# Shaping a minibinder against a DUF6965 protein

The target was a DUF6965 domain-containing protein from Prevotellaceae, possibly a single domain of it: MSIPYQKTYDRAVIQELVVWFRERFDRLPQSIQLRPGMVIPDVKVMVRNYFDVVQMHYENPTYGAQVHHLFEVRDCLLAQGFE

The starting binder had 94 residues: SEEEELKELKKIYERIKELIAESDDKNADVVIEGDIVYVRVSDLKLLSAVVKHLKEAHRELRGRFYLSVSLGHEFDEEKGVLLFYLRIRVVEKQ

Folding the sequences together gives this model.
Amino acid sequence: MSIPYQKTYDRAVIQELVVWFRERFDRLPQSIQLRPGMVIPDVKVMVRNYFDVVQMHYENPTYGAQVHHLFEVRDCLLAQGFE
Amino acid sequence: SEEEELKELKKIYERIKELIAESDDKNADVVIEGDIVYVRVSDLKLLSAVVKHLKEAHRELRGRFYLSVSLGHEFDEEKGVLLFYLRIRVVEKQ
Repeated sequence: MSIPYQKTYDRAVIQELVVWFRERFDRLPQSIQLRPGMVIPDVKVMVRNYFDVVQMHYENPTYGAQVHHLFEVRDCLLAQGFE
Repeated sequence: SEEEELKELKKIYERIKELIAESDDKNADVVIEGDIVYVRVSDLKLLSAVVKHLKEAHRELRGRFYLSVSLGHEFDEEKGVLLFYLRIRVVEKQ
């Protein structure tokens, strides 16, 4: 199984991203097209799963969390006019 | 110990294998290599089921162990599908 690139972030950076999504969670669109042919059909479900993974790391932080892809989702939302 | 960490990791692996087998996600797979379980899924319902199990395992183990979990996604150009990846380790608390 091919495993994609892993990048870890400082906890403060991760927390800022989590806050950004939490403040906007109720307004998130149903789906988002990240690029042609690449659609996330339930953005809230995806974000919630990332939150659960981050939460597990916060409680017992022995390894960095990989949240690079949430930054990608945020950037895509902003580019499409989401505030 | 490493033996206890691997024993707990194998339990997680076997449960995820069952979840995949019960699903309709034809892009899903799970492997255990060394001290890491690697999971690939495409169905968000299956992803949620896997993460739910990890939360349950995390609660059961946190007296003695941490779960180290990473989650990411990547578009598979050949299949035309968005894939979600997890990497899971069990680490003994000091």

The site combined the target's N-terminal tail, a strand region around Met38, and helical surfaces including Met46, Asn49, Met56 and His69. The binder met it mainly with its second helix and its third and fourth strands. All structures and outcomes here were computed, not measured.

Each candidate was made by swapping residues in the running best, initially the starting binder.

## 1. Positions 51 and 85

In this binder, valine 51 to glutamate with tyrosine 85 to arginine sharply reduced predicted binding. Helical Val51 had touched the target's Asn49 and Asp52, and Tyr85, in the fourth strand, its Pro4. The candidate could not be placed reliably, so its contacts were unknown. Repulsion between the glutamate and target Asp52 was one possible cause.

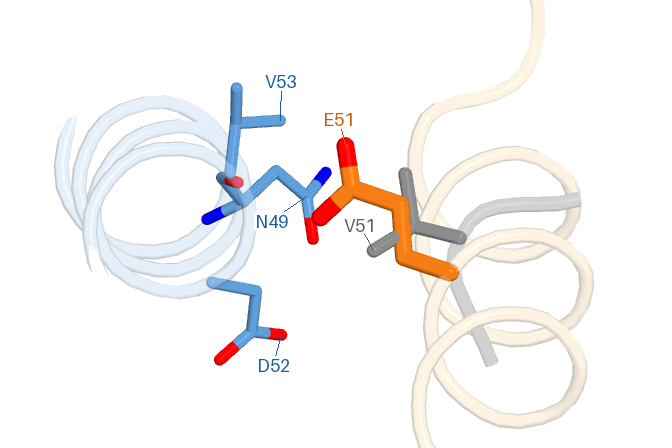
Valine 51 to glutamate near Asn49, Asp52 and Val53, with the old side chain gray, the new one orange and target residues blue. The close-ups each come from a single predicted structure, whose polar contacts are dashed; only those that persist from model to model count as bonds in the text.

## 2. Positions 40 and 87

Arginine 40 to methionine and arginine 87 to glycine vs. the running best: predicted to be about equivalent. Both lay in strands. Methionine kept the contact with target Met1, and Arg87 had only grazed the target's Ile3 and Tyr63. Neither charge seemed essential, but the swaps were not kept.

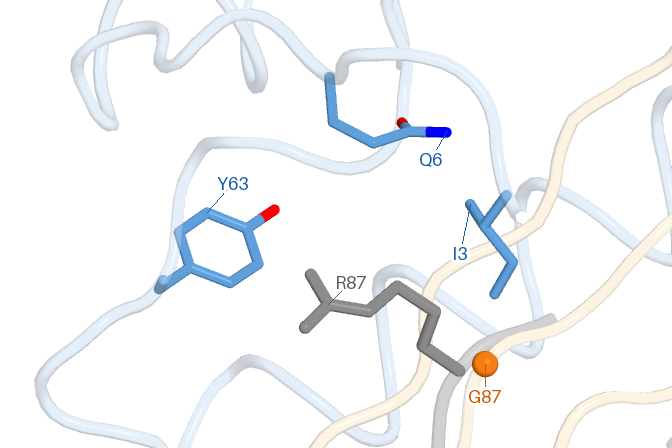
Arginine 87 to glycine, with target Ile3, Gln6 and Tyr63.

## 3. Positions 29 and 38

Here was the call for aspartate 29 to valine with tyrosine 38 to methionine: predicted binding was flat. These strand positions still rested against the target's Met1 and Ile3, respectively, suggesting that the tail accepted varied partners. The running best stood.

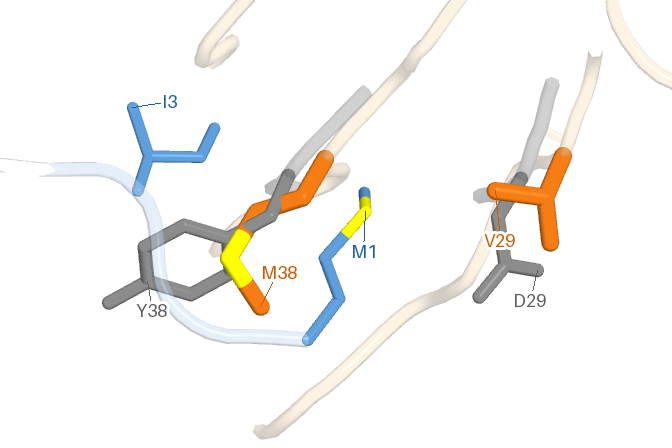
Aspartate 29 to valine and tyrosine 38 to methionine, with target Met1 and Ile3.

## 4. Position 40

In comparison to the running best, the binder carrying arginine 40 to lysine showed essentially no change in predicted affinity. Lysine lost steady contact with target Met1, which therefore seemed a dispensable interaction. Arginine stayed.

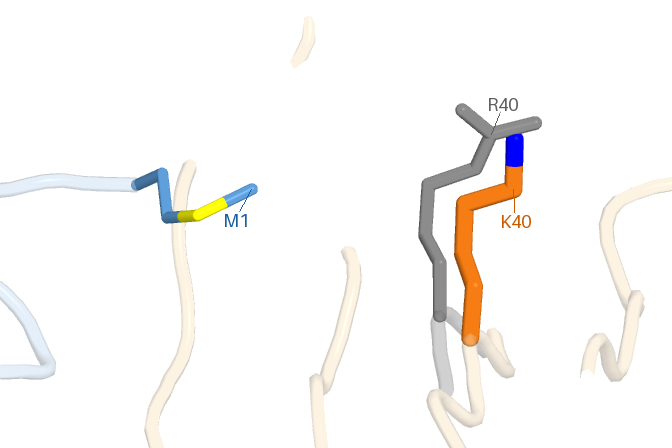
Arginine 40 to lysine, with target Met1.

## 5. Position 82

Relative to the running best, leucine 82 to tryptophan made the predicted interaction stronger. From the fourth strand, leucine had touched the target's Met38 and Ile40. Tryptophan kept both and reached its Leu34, so the broad ring probably covered this hydrophobic patch more fully. This became the running best.

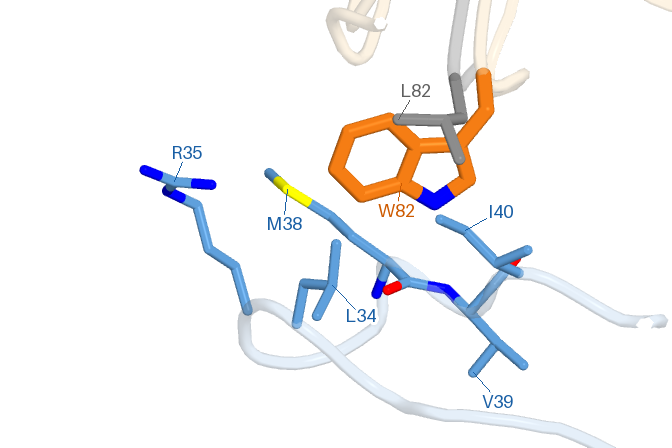
Leucine 82 to tryptophan, with target Leu34, Met38 and Ile40.

## 6. Positions 70 and 73

In this binder, serine 70 to asparagine with histidine 73 to serine reduced predicted binding. Both sat in the third strand. Position 70 lost its hydrogen bond to target Gln6 and only skimmed the surface. Position 73 still bonded to target His69 but gave up its hydrogen bond and packing with target Tyr50. Either loss might have mattered, and the pair was dropped.

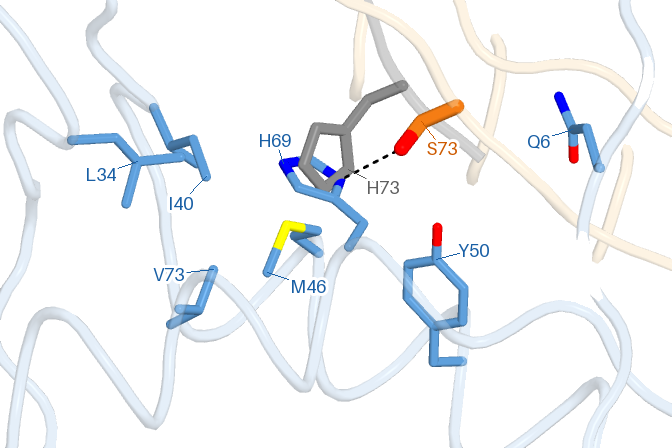
Histidine 73 to serine, with target Gln6, Tyr50 and His69.

## 7. Positions 73 and 84

Histidine 73 to serine and phenylalanine 84 to tyrosine vs. the running best: predicted to be far stronger. Ser73 again left target Tyr50 and bonded to His69, this time adding a backbone hydrogen bond to target Gln6. In the fourth strand, Tyr84 kept phenylalanine's contact with target Met46 while gaining packing and a hydrogen bond with His69. The small serine may have left room for tyrosine's hydroxyl. Both swaps were carried forward.

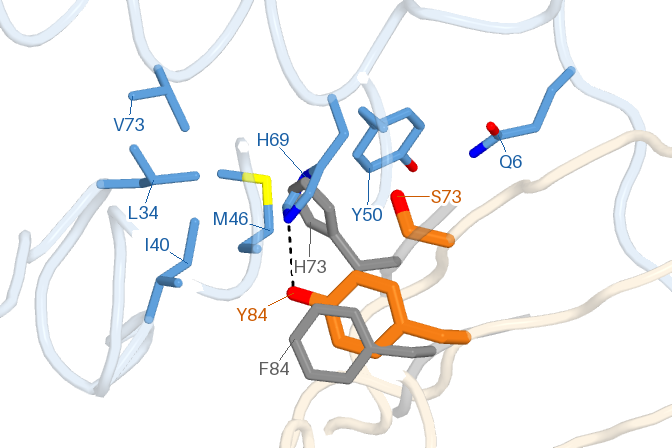
Histidine 73 to serine and phenylalanine 84 to tyrosine, with target Gln6, Met46, Tyr50 and His69.

## 8. Positions 44 and 74

Here was the call for leucine 44 to alanine with glutamate 74 to aspartate: predicted binding was steeply down. Helical Leu44 had nestled against the target's Pro41, Asp42 and Met46, whereas alanine hardly reached the surface. Position 74 kept touching target Pro4, making the lost leucine bulk the likelier cause. Neither swap was kept.

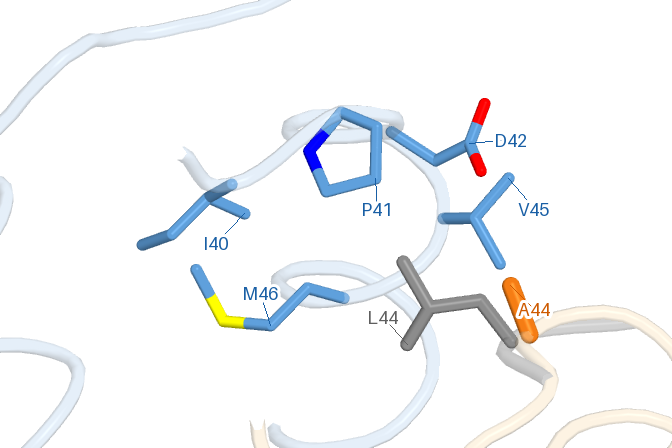
Leucine 44 to alanine, with target Pro41, Asp42 and Met46.

## 9. Positions 73 and 84

In comparison to the running best, the binder carrying serine 73 to lysine and tyrosine 84 to phenylalanine showed a large loss of predicted affinity. Lysine reached the target's Ile40 and Met46 and formed a salt bridge with its Glu72, but the backbone bond to target Gln6 disappeared. Phe84 held no stable contact, perhaps crowded out by the long lysine. The candidate was discarded despite its new salt bridge.

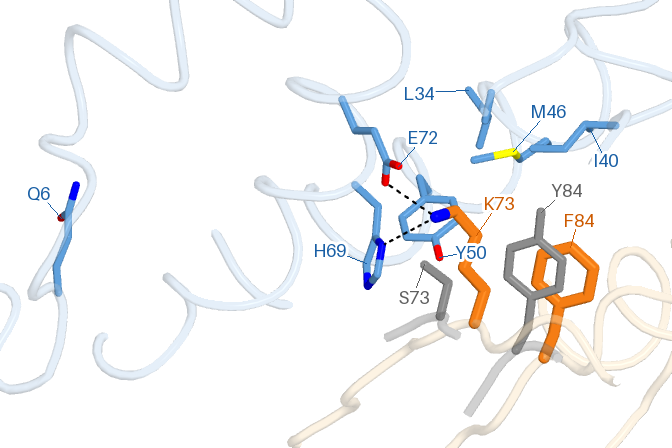
Serine 73 to lysine and tyrosine 84 to phenylalanine, with target Met46, His69 and Glu72.

## 10. Positions 70 and 72

Relative to the running best, serine 70 to asparagine with glycine 72 to methionine strengthened the predicted interaction. Both third-strand positions had been making only glancing contact. Asn70 now hydrogen-bonded to target Gln66, while Met72 lay against the target's Ile3, Gln6 and Gln66, plausibly filling space that glycine left empty. Both were kept. Asn70 had formed no such bond in candidate 6, so its value probably depended on its neighbors.

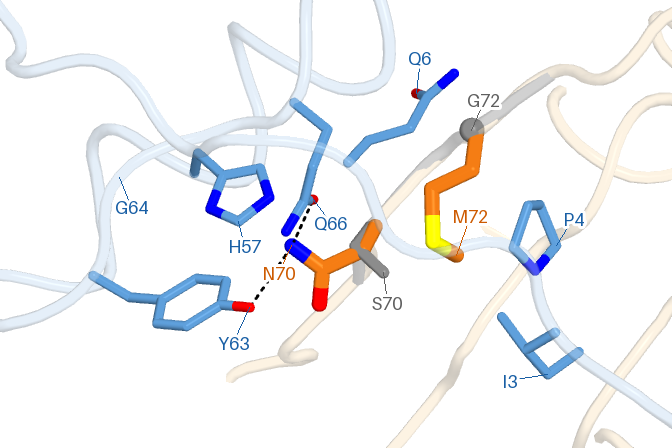
Serine 70 to asparagine and glycine 72 to methionine, with target Ile3, Gln6 and Gln66.

## 11. Positions 47 and 71

In this binder, leucine 47 to serine with leucine 71 to isoleucine lowered predicted binding. Helical position 47 traded packing against target Asn49 for a hydrogen bond, while binder Ser48 lost its own bond to that residue. In the third strand, Ile71 kept the target's Tyr50 and Val53 but missed Asn49. The new bond apparently could not offset these losses, and both leucines stayed.

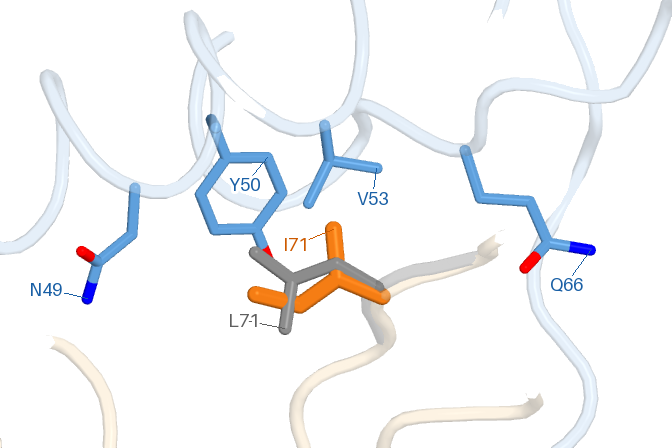
Leucine 71 to isoleucine, with target Asn49, Tyr50 and Val53.

## 12. Positions 47 and 84

Leucine 47 to lysine and tyrosine 84 to phenylalanine vs. the running best: predicted to be much weaker. No dependable bound structure emerged to explain this. The swaps removed the leucine beside target Asn49 and the hydroxyl able to bond to target His69, and neither was retained.

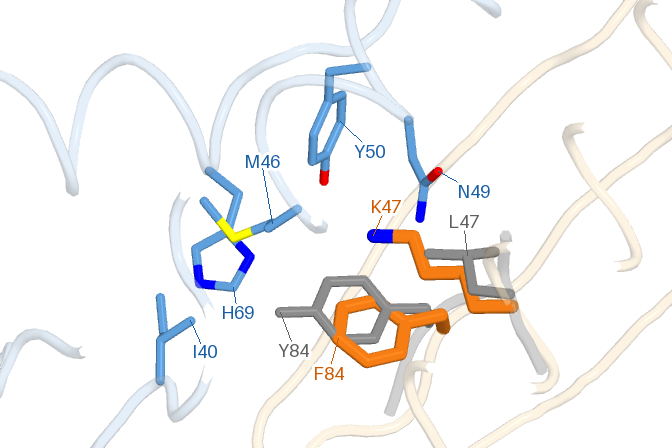
Leucine 47 to lysine and tyrosine 84 to phenylalanine, with target Met46, Asn49 and His69.

## 13. Positions 36 and 58

Here was the call for isoleucine 36 to threonine with histidine 58 to glutamine: predicted binding was up. Position 36, in the second strand, had no lasting target contact before or after. Helical Gln58 kept histidine's packing against target Met56 and added a hydrogen bond to its backbone. That bond was a plausible contributor, though the swaps were not tested separately. Both joined the running best.

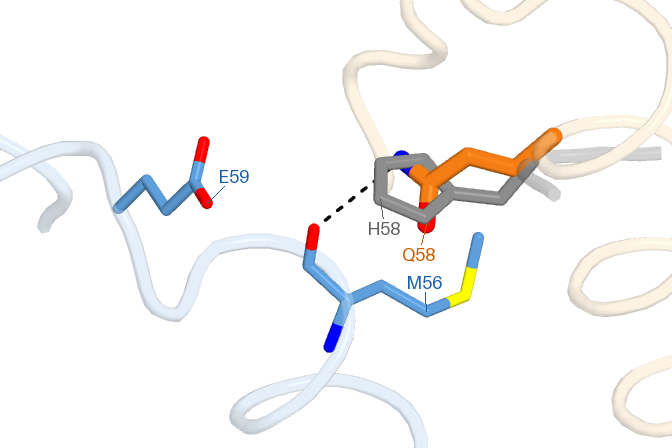
Histidine 58 to glutamine, with target Met56 and Glu59.

## 14. Positions 71 and 85

In comparison to the running best, the binder carrying leucine 71 to valine and tyrosine 85 to tryptophan showed a steep fall in predicted affinity. Like isoleucine, valine missed target Asn49, hinting that side chains branching close to the backbone fitted poorly here. Trp85 added target Ser2 to tyrosine's contacts with the tail. The contacts did not readily explain so large a drop, and the pair was rejected.

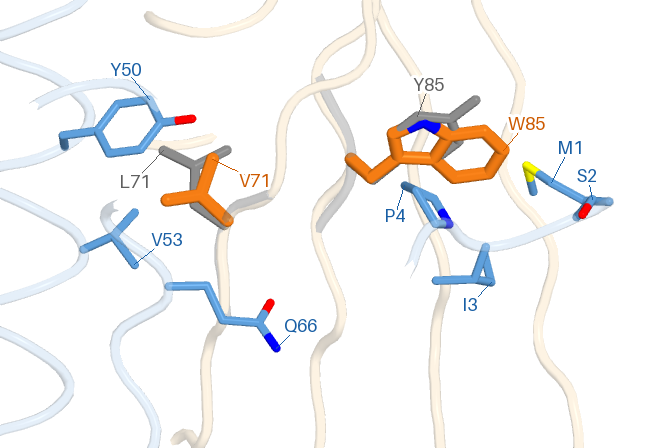
Leucine 71 to valine and tyrosine 85 to tryptophan, with target Ser2, Pro4, Tyr50 and Val53.

## 15. Position 47

Relative to the running best, leucine 47 to proline weakened the predicted interaction. Proline only brushed target Asn49, against which leucine had rested. Lost packing could also account for the serine and lysine results, while proline may additionally have strained the helix. Leucine remained.

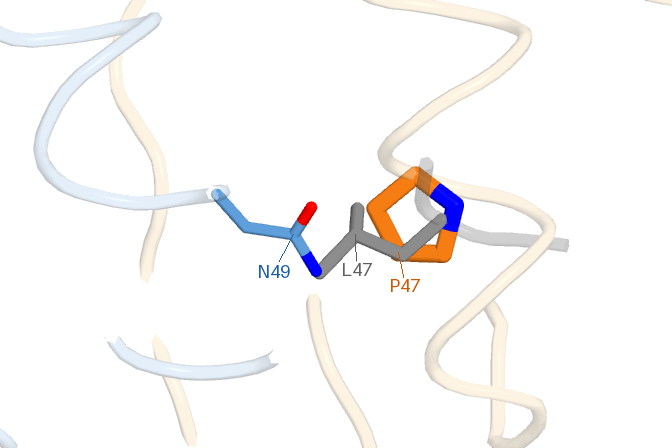
Leucine 47 to proline, with target Asn49.

## 16. Positions 38 and 68

In this binder, tyrosine 38 to tryptophan with serine 68 to methionine reduced predicted binding. Trp38 kept target Ile3 and added Met1, while third-strand position 68 stayed peripheral. Elsewhere, binder Gln58 lost its hydrogen bond to target Met56, and binder Leu67 its backbone bond to target His57. The added bulk may have shifted the fit, and neither swap was kept.

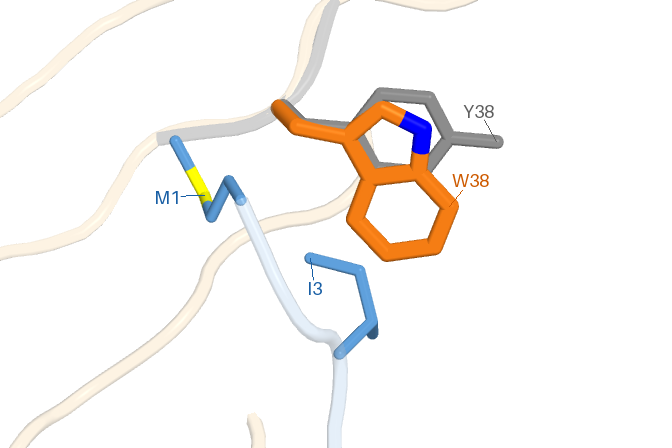
Tyrosine 38 to tryptophan, with target Met1 and Ile3.

## 17. Positions 67 and 72

Leucine 67 to valine and methionine 72 to glutamate vs. the running best: predicted to be far weaker. In the third strand, Val67 still touched target Met56 but lost the backbone bond to His57. Glu72 lost target Ile3, a hydrophobic partner poorly suited to a charged group. Binder Gln58 also let go of Met56. The running best stood.

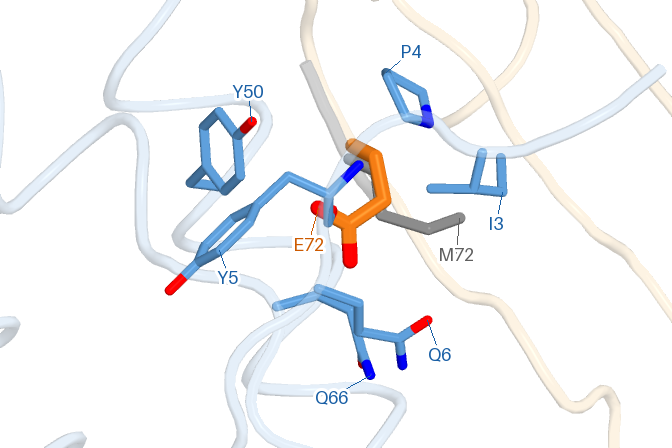
Methionine 72 to glutamate, with target Ile3, Gln6 and Gln66.

## 18. Positions 40 and 58

Here was the call for arginine 40 to glutamine with glutamine 58 to serine: predicted binding was down. Gln40 still touched target Met1, but Ser58 lost both the packing and the hydrogen bond with target Met56. Since position 40 had tolerated other swaps, serine's short reach was the likelier cause. The pair was dropped.

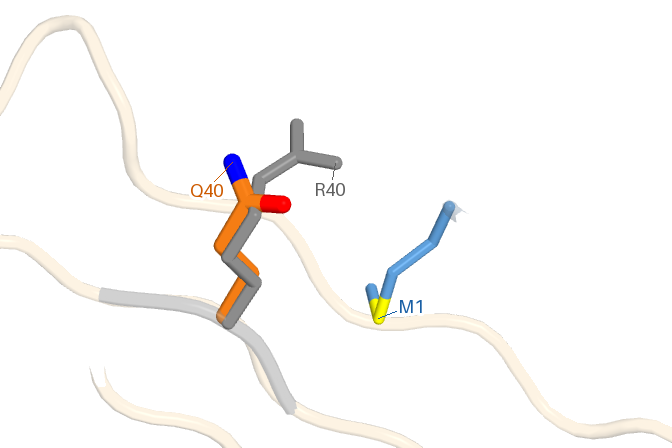
Arginine 40 to glutamine, with target Met1.

## The overall best

Candidate 13 was the overall best, with a confidently modelled interface and far stronger predicted binding than the start. It carried Thr36, Gln58, Asn70, Met72, Ser73, Trp82 and Tyr84: SEEEELKELKKIYERIKELIAESDDKNADVVIEGDTVYVRVSDLKLLSAVVKHLKEAQRELRGRFYLSVNLMSEFDEEKGVWLYYLRIRVVEKQ

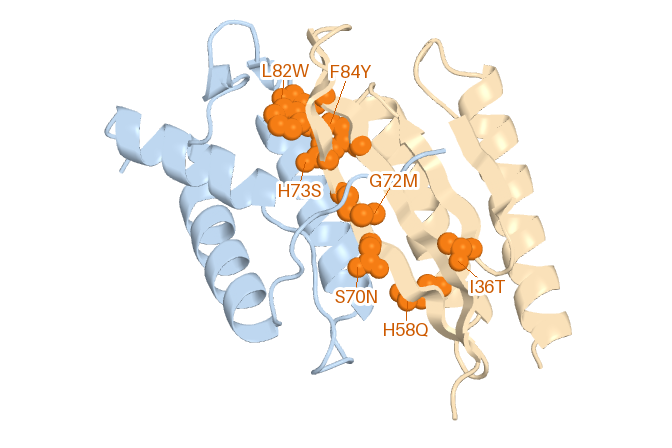
The final complex, with the target pale blue, the binder pale orange and side chains that differ from the start as orange spheres.

## What this target wants

The predictions favored a large aromatic at binder position 82, covering the target's Leu34, Met38 and Ile40. This was the only gain traced to a single swap. They also favored a small Ser73 paired with Tyr84 around target His69, Asn70 with a hydrophobic Met72 near target Gln66, and a polar residue at 58 long enough to reach target Met56's backbone.

Leucines at binder positions 44, 47, 67 and 71 supported the interface along the target's helical surface, and every candidate replacing one fared worse. Binder positions 29, 40 and 87 appeared more forgiving.

The predictions argued against proline at 47 and, less certainly because the swaps came in pairs, against new charges at 47, 51, 72, 73 or 85, removing Tyr84's hydroxyl, or placing tryptophan at 38 or 85. Extra contacts tended not to help when established packing or backbone hydrogen bonds were lost.